Researcher: The target is an acyl carrier protein from Myxococcota: MTRDEIQARITEILVDSFELEADEIKPESTLYEELDLDSIDAIDIFVQLREVTGRRPDPEEARKIRTVQELIEFVEAEIAKGPEAEGEGGAPPDPRELFGKDKD

The starting design is a 93-residue minibinder: PSPAERERLKRELIRRLSELMLKYVGKGEGRPPDREIRRIIGDYPAIMFEEFFDIFQVLIGVINNSAKSEEQREELKRIYRQIKEHFKKRFNQ

Predicted structure:
């Protein structure tokens, strides 16, 4: 994916998930101050971006991201590393597995 | 609690929230009662901010893997957003 494609996906996530307008989202926009997101919103963003990158983010690196531009650069770098194998990130169990076991 | 206990509690919370989402999808315009979501989340006071990525990842997976129509997908998304709002209320208090 190009940087423009990454930026478009990030904008889509922000608009769709947080009722932001696309034209209020700029590379210099600050996630927490200008866009009024909180830490829970940040987690939601990174979960959705895992569909793009194929990688679970390092929490320490994720916490350093303050602007949309930094988020774009983070995603670009994660894509360049290549996707992780399924299950390497300590993925939670399949929901079907949860329902196929004990019932309480 | 130890890291192993937090992992077990995280998996249990994920299971209960996944079951909740599947219980209410496809029941027309039914929504889980806020009381039920609050109780489930409240049973796990030891869940830390660091576990939320795994929790949300599974819940989004329920949406993607369990929706049998566009209508069900939108229902599951609404339930997911409702659950997320309860986590926000919990951690903003």

What does the site look like?

Modeller: The binder's third helix lies against a hydrophobic target patch around Ile40, Ile43, Phe46 and Val47, bordered by Arg50 and Arg56. Its fourth helix faces the target's acidic Asp41 and Asp44, and its first meets target Leu98 and Phe99. All structures and outcomes here are computed predictions about the interface, not measurements.

Researcher: The first step combines D54E and K84A. Binder Asp54 forms a salt bridge with target Arg56, while Lys84 pairs with target Asp44 and touches Ile40. Does this favour binding?

Modeller: It strongly disfavours predicted binding, and no reliable pose emerges. Alanine cannot keep a salt bridge, and the longer glutamate may misalign the other, but their effects can't be separated.

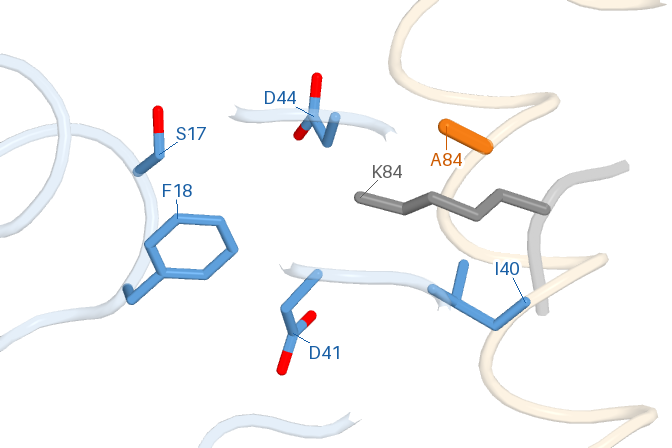
K84A near target Ile40, Asp41 and Asp44, with the old side chain gray, the new one orange and target residues blue. Here and below, any dashes link polar atoms that lie close in one sampled model; a bond that most other predictions lack is treated as absent in the text.

Researcher: Do E19V and Q57Y reduce affinity? Binder Glu19 rests on target Phe99, and Gln57 hydrogen-bonds to target Arg50.

Modeller: No, predicted affinity seems steady, so the start remains the running best. Valine still touches Phe99, and tyrosine lies against target Val47, Arg50 and Pro92. Broader packing may offset the lost hydrogen bond.

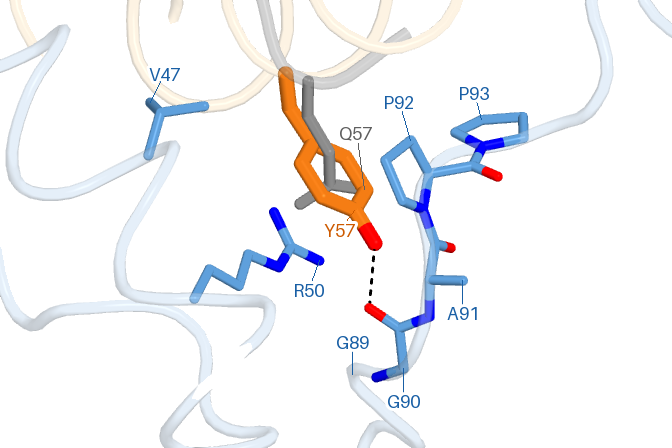
Q57Y beside target Val47, Arg50 and Pro92.

Researcher: Take F53Y with Q57E, again replacing that glutamine. Binder Phe53 sits among target Ile43, Phe46, Val47, Arg50, Arg56 and Pro57. Stronger binder, weaker binder or no change?

Modeller: Essentially no change is predicted, and neither is kept. Tyrosine retains those neighbours except Arg50, while glutamate forms a salt bridge with Arg50 and touches Val47. The changes could each be neutral or could cancel.

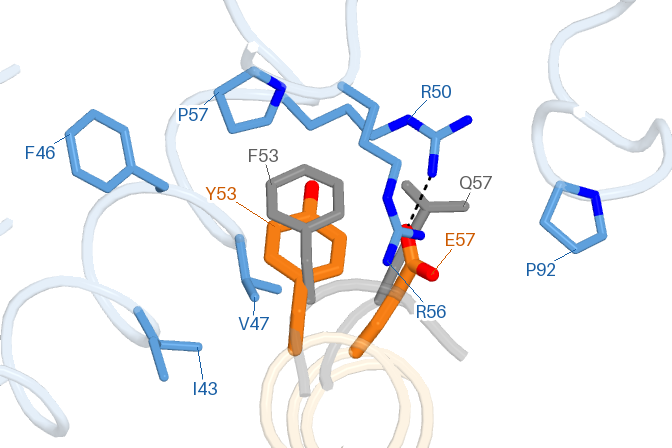
F53Y and Q57E among target Ile43, Phe46, Val47, Arg50 and Arg56.

Researcher: Binder Phe56, on helix 3, covers target Ile40 and Ile43. How does F56D fare against the running best?

Modeller: It fares worse in the prediction, with no trustworthy placement. Burying a carboxylate against two isoleucines probably costs hydration as well as the ring's packing.

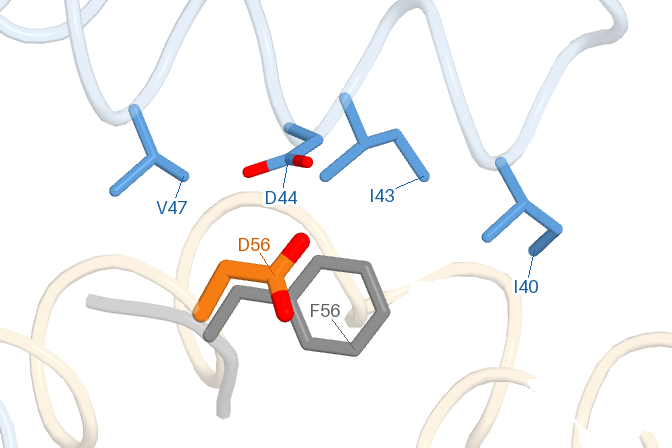
F56D laid onto the earlier pose, near target Ile40, Ile43, Asp44 and Val47.

Researcher: Does F53Y alone, in that pocket around target Phe46, favour or disfavour binding?

Modeller: It favours predicted binding and becomes the running best. Tyr53 keeps the pocket contacts apart from Arg50, and binder Phe49 trades target Ser39 for Pro59. These contacts don't explain the gain, but the result suggests Q57E cancels it when the two are paired.

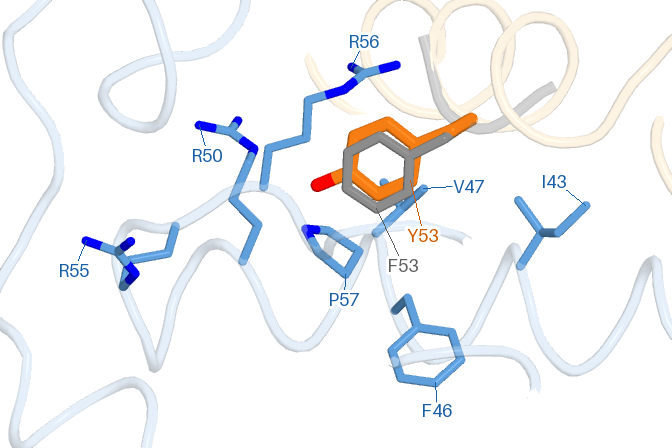
F53Y among target Ile43, Phe46, Val47, Arg56 and Pro57.

Researcher: On binder helix 1, Glu19 touches target Phe99 and Leu22 only grazes it. Do E19V and L22F reduce affinity?

Modeller: No, modelled affinity holds about level, and the pair is dropped. Valine has no lasting contact, phenylalanine reaches target Lys103, and binder Gln57 picks up target Val47. These small trades may balance out.

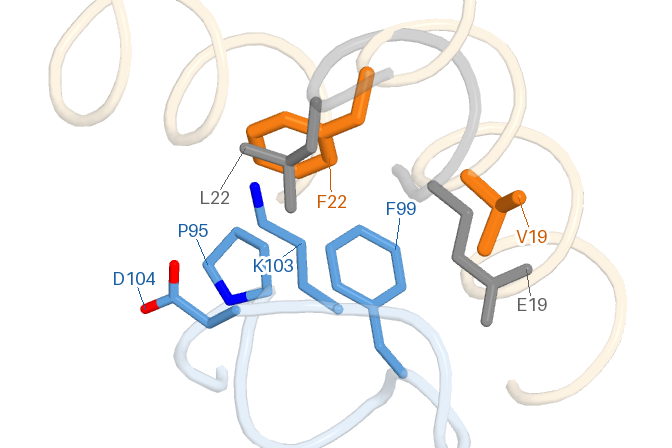
L22F and E19V near target Phe99 and Lys103.

Researcher: How would you class E50W with Y53D: stronger, weaker or unchanged? Binder Glu50 has a backbone hydrogen bond to target Arg56 and touches Pro59, while Tyr53 fills its pocket.

Modeller: A much weaker predicted binder, without a dependable pose. A short, charged aspartate probably suits that largely hydrophobic pocket poorly, though the bulky tryptophan may contribute.

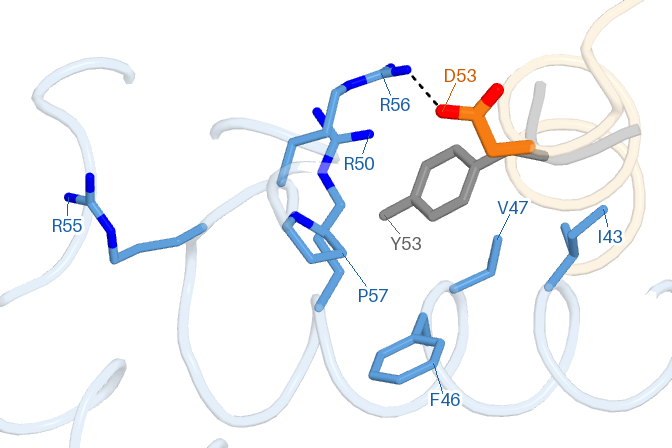
Y53D among target Ile43, Phe46, Val47 and Arg56.

Researcher: Binder Leu-for-Phe at 52, F52L, comes with N92L. Phe52 contacts target Ile40 and Ile43, and Asn92, in a loop, just brushes target Asp38. Is binding favoured?

Modeller: It is strongly favoured in the prediction, and both changes carry forward. Leu52 keeps both isoleucines, and Leu92 settles against Asp38 and Ile40. Binder Phe49 moves from target Pro59 to Ser39 and Ile40, Gln57 gains target Val47, and Phe56 loses target Asp44. Fuller burial of Ile40 may explain the gain, though neither leucine can take sole credit.

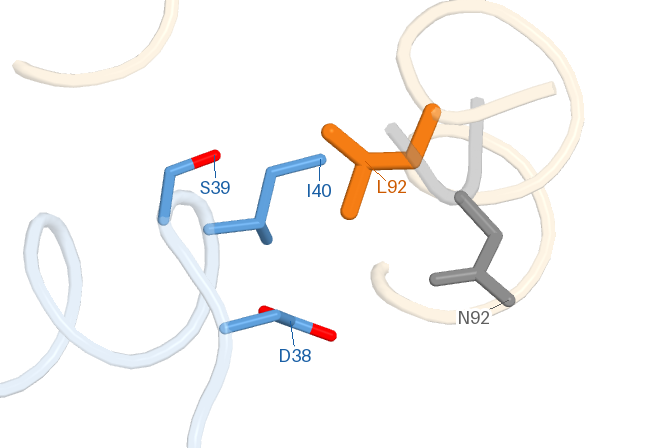
N92L beside target Asp38, Ser39 and Ile40.

Researcher: Do L52Q and K88R lower affinity? Binder Leu52 covers those isoleucines, and Lys88 lies against target Asp38 and Ile40, with salt bridges to Asp38 and Asp41.

Modeller: Yes, predicted affinity falls sharply. Arginine preserves both bridges and the Ile40 contact, whereas glutamine touches only Ile43. A polar amide on the hydrophobic patch is the likelier cause, but it isn't isolated.

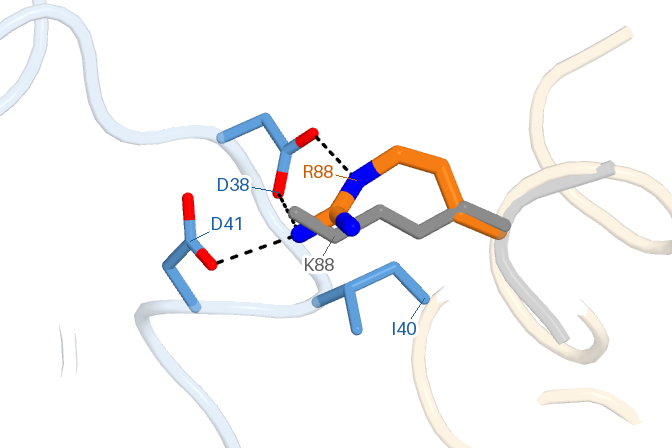
K88R near target Asp38, Ile40 and Asp41, with the old binder laid onto the new pose.

Researcher: Binder Asn64, on helix 3, hydrogen-bonds to target Glu51. Is N64M stronger, weaker or the same?

Modeller: Far weaker by prediction, and its placement is uncertain. Methionine's side chain cannot donate that hydrogen bond, which suggests this polar contact helps position the helix.

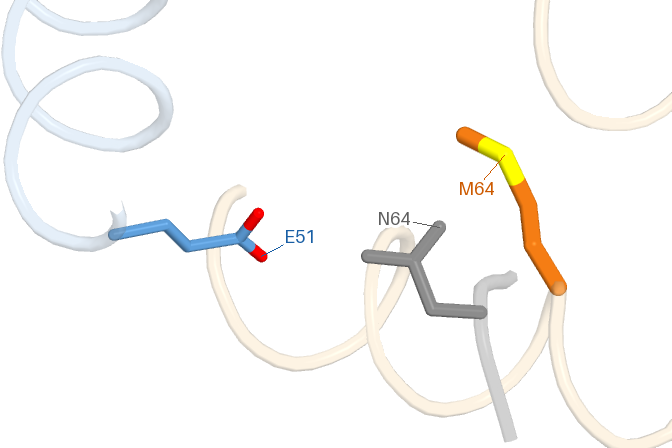
N64M laid onto the earlier pose, beside target Glu51.

Researcher: On binder helix 4, Tyr80 touches and hydrogen-bonds to target Asp44, and Arg81 skims target Ser17. How does Y80F with R81K fare?

Modeller: It is predicted to fare better and becomes the running best. Phe80 still rests on Asp44 without the hydrogen bond, Lys81 forms a salt bridge with target Glu19, and binder Phe56 regains Asp44. The new charge pair may outweigh the lost bond, although the changes come together.

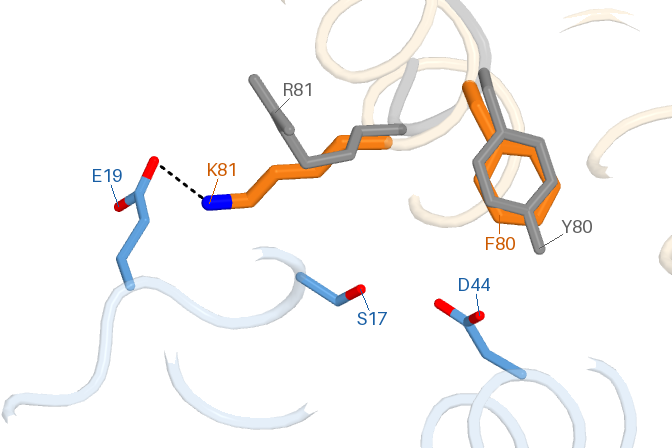
Y80F and R81K near target Ser17, Glu19 and Asp44.

Researcher: K81R puts arginine back where binder Lys81 pairs with target Glu19. Does that favour or disfavour binding?

Modeller: It heavily disfavours computed binding, so lysine stays. The binder adopts a different pose, with Arg81 bridging to target Asp38 and Asp41 and touching Ile40. Lysine may help fix the pose when Phe80 is present, since arginine is tolerated alongside Tyr80.

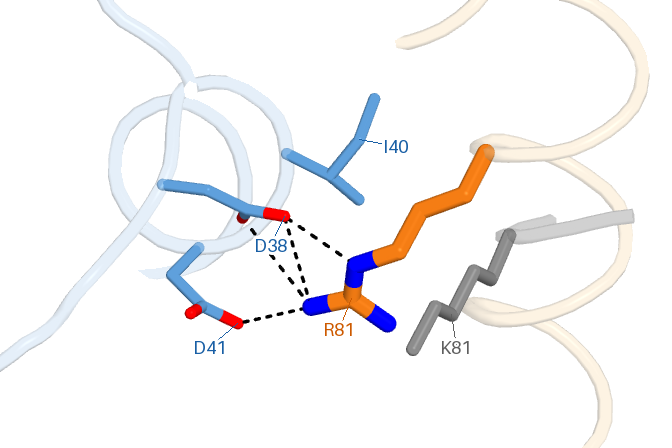
K81R near target Asp38, Ile40 and Asp41, with the old binder laid onto the new pose.

Researcher: Binder Phe49 contacts target Ser39, Ile40 and Ile43, and Gln57 now touches target Val47 and Pro92. Do F49H and Q57M reduce affinity?

Modeller: Yes, affinity is expected to decrease. Histidine hydrogen-bonds to Ser39 but leaves the isoleucines, methionine shifts to target Arg50, and binder Ile14 loses target Leu98. Reduced hydrophobic packing is a plausible reason.

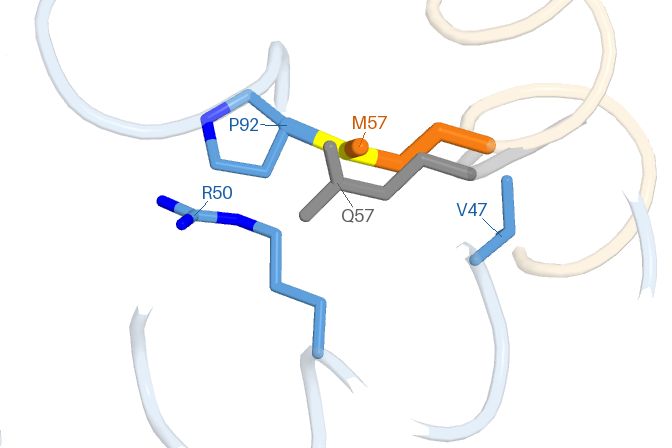
Q57M beside target Val47, Arg50 and Pro92.

Researcher: Binder Asp54 pairs with target Arg56, and Ile60 touches target Val47. Where does D54L with I60M belong: stronger, weaker or unchanged?

Modeller: Among the much weaker predicted binders. Leucine meets target Pro92 and Pro93, methionine spreads over target Asp44, Val47 and Gln48, and binder Phe56 loses Asp44. The added packing apparently cannot replace the salt bridge, though methionine may also disturb the fit.

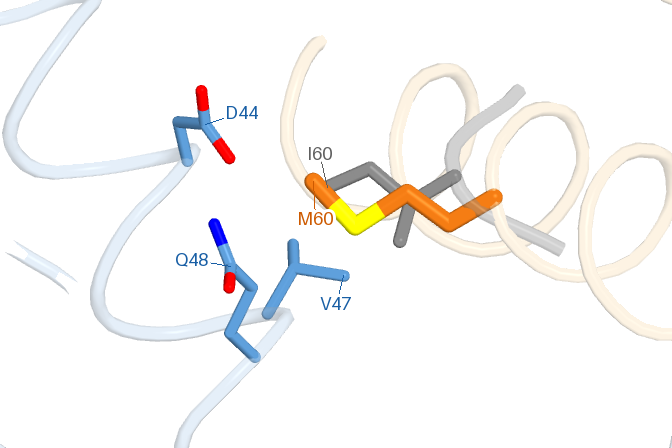
I60M beside target Asp44, Val47 and Gln48.

Researcher: How does Y53F with F87E compare with the running best? Binder Tyr53 occupies its pocket, now touching target Arg50 too, and Phe87 lightly meets target Ile40.

Modeller: It fares far worse in the prediction, with no convincing pose. Phe53 is tolerated in the starting design, so suspicion falls on placing glutamate near Ile40 and the target's aspartates. Losing the tyrosine may add to the cost.

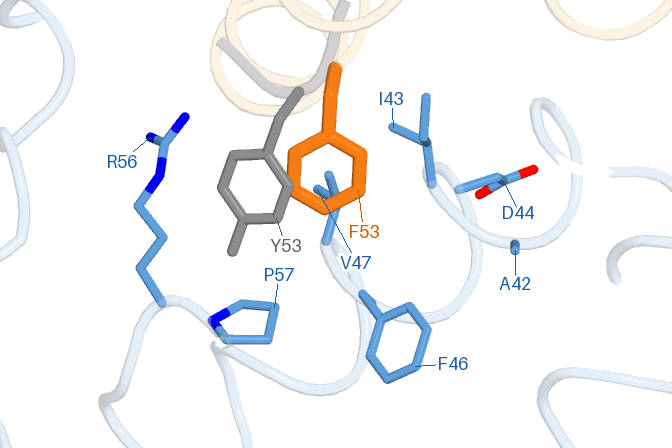
Y53F laid onto the earlier pose, among target Ile43, Phe46, Val47 and Arg56.

Researcher: Binder Ile14 touches target Leu98, and Lys88 bridges to target Asp38 and Asp41 beside Ile40. Do I14F and K88Y favour binding?

Modeller: They markedly disfavour modelled binding. Phenylalanine keeps Leu98 and tyrosine lies against Asp38 and Ile40, but both bridges vanish, and binder Lys84 loses its packing against target Asp44. The missing positive charge is the likeliest explanation, though the pair can't establish it.

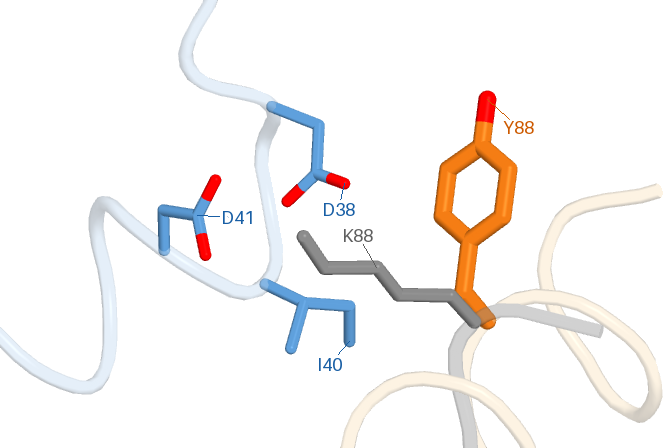
K88Y beside target Asp38, Ile40 and Asp41.

Researcher: Which design ranks best overall?

Modeller: The one carrying F52L, F53Y, Y80F, R81K and N92L, which is predicted to bind far better than the start and has a confidently modelled interface: PSPAERERLKRELIRRLSELMLKYVGKGEGRPPDREIRRIIGDYPAIMFEELYDIFQVLIGVINNSAKSEEQREELKRIFKQIKEHFKKRFLQ

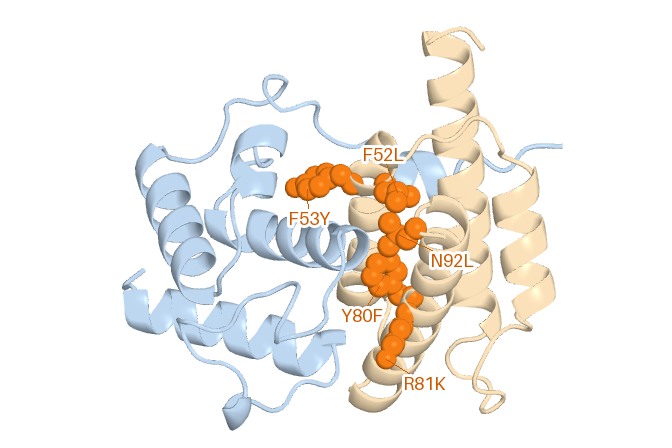
The whole final complex, with the target pale blue, the binder pale orange and side chains that differ from the start as orange spheres.

Researcher: What does this target want from a binder?

Modeller: The predictions favour hydrophobic cover over target Ile40, Ile43 and Val47, supplied by binder Phe49, Leu52, Phe56, Ile60 and Leu92, with Tyr53 in the pocket by target Phe46. Binder helix 1 adds packing against target Leu98 and Phe99.

Around that core they favour matched polar partners: binder Asp54 for target Arg56, Asn64 for target Glu51, Lys81 for target Glu19, Lys84 for target Asp44, and Lys88 for target Asp38 and Asp41.

They disfavour aspartate at binder position 56, methionine at 64 and, alongside Phe80, arginine at 81. Paired changes also warn, less directly, against more polar residues at 49 and 52, acids at 53 and 87, and giving up a salt bridge for extra packing.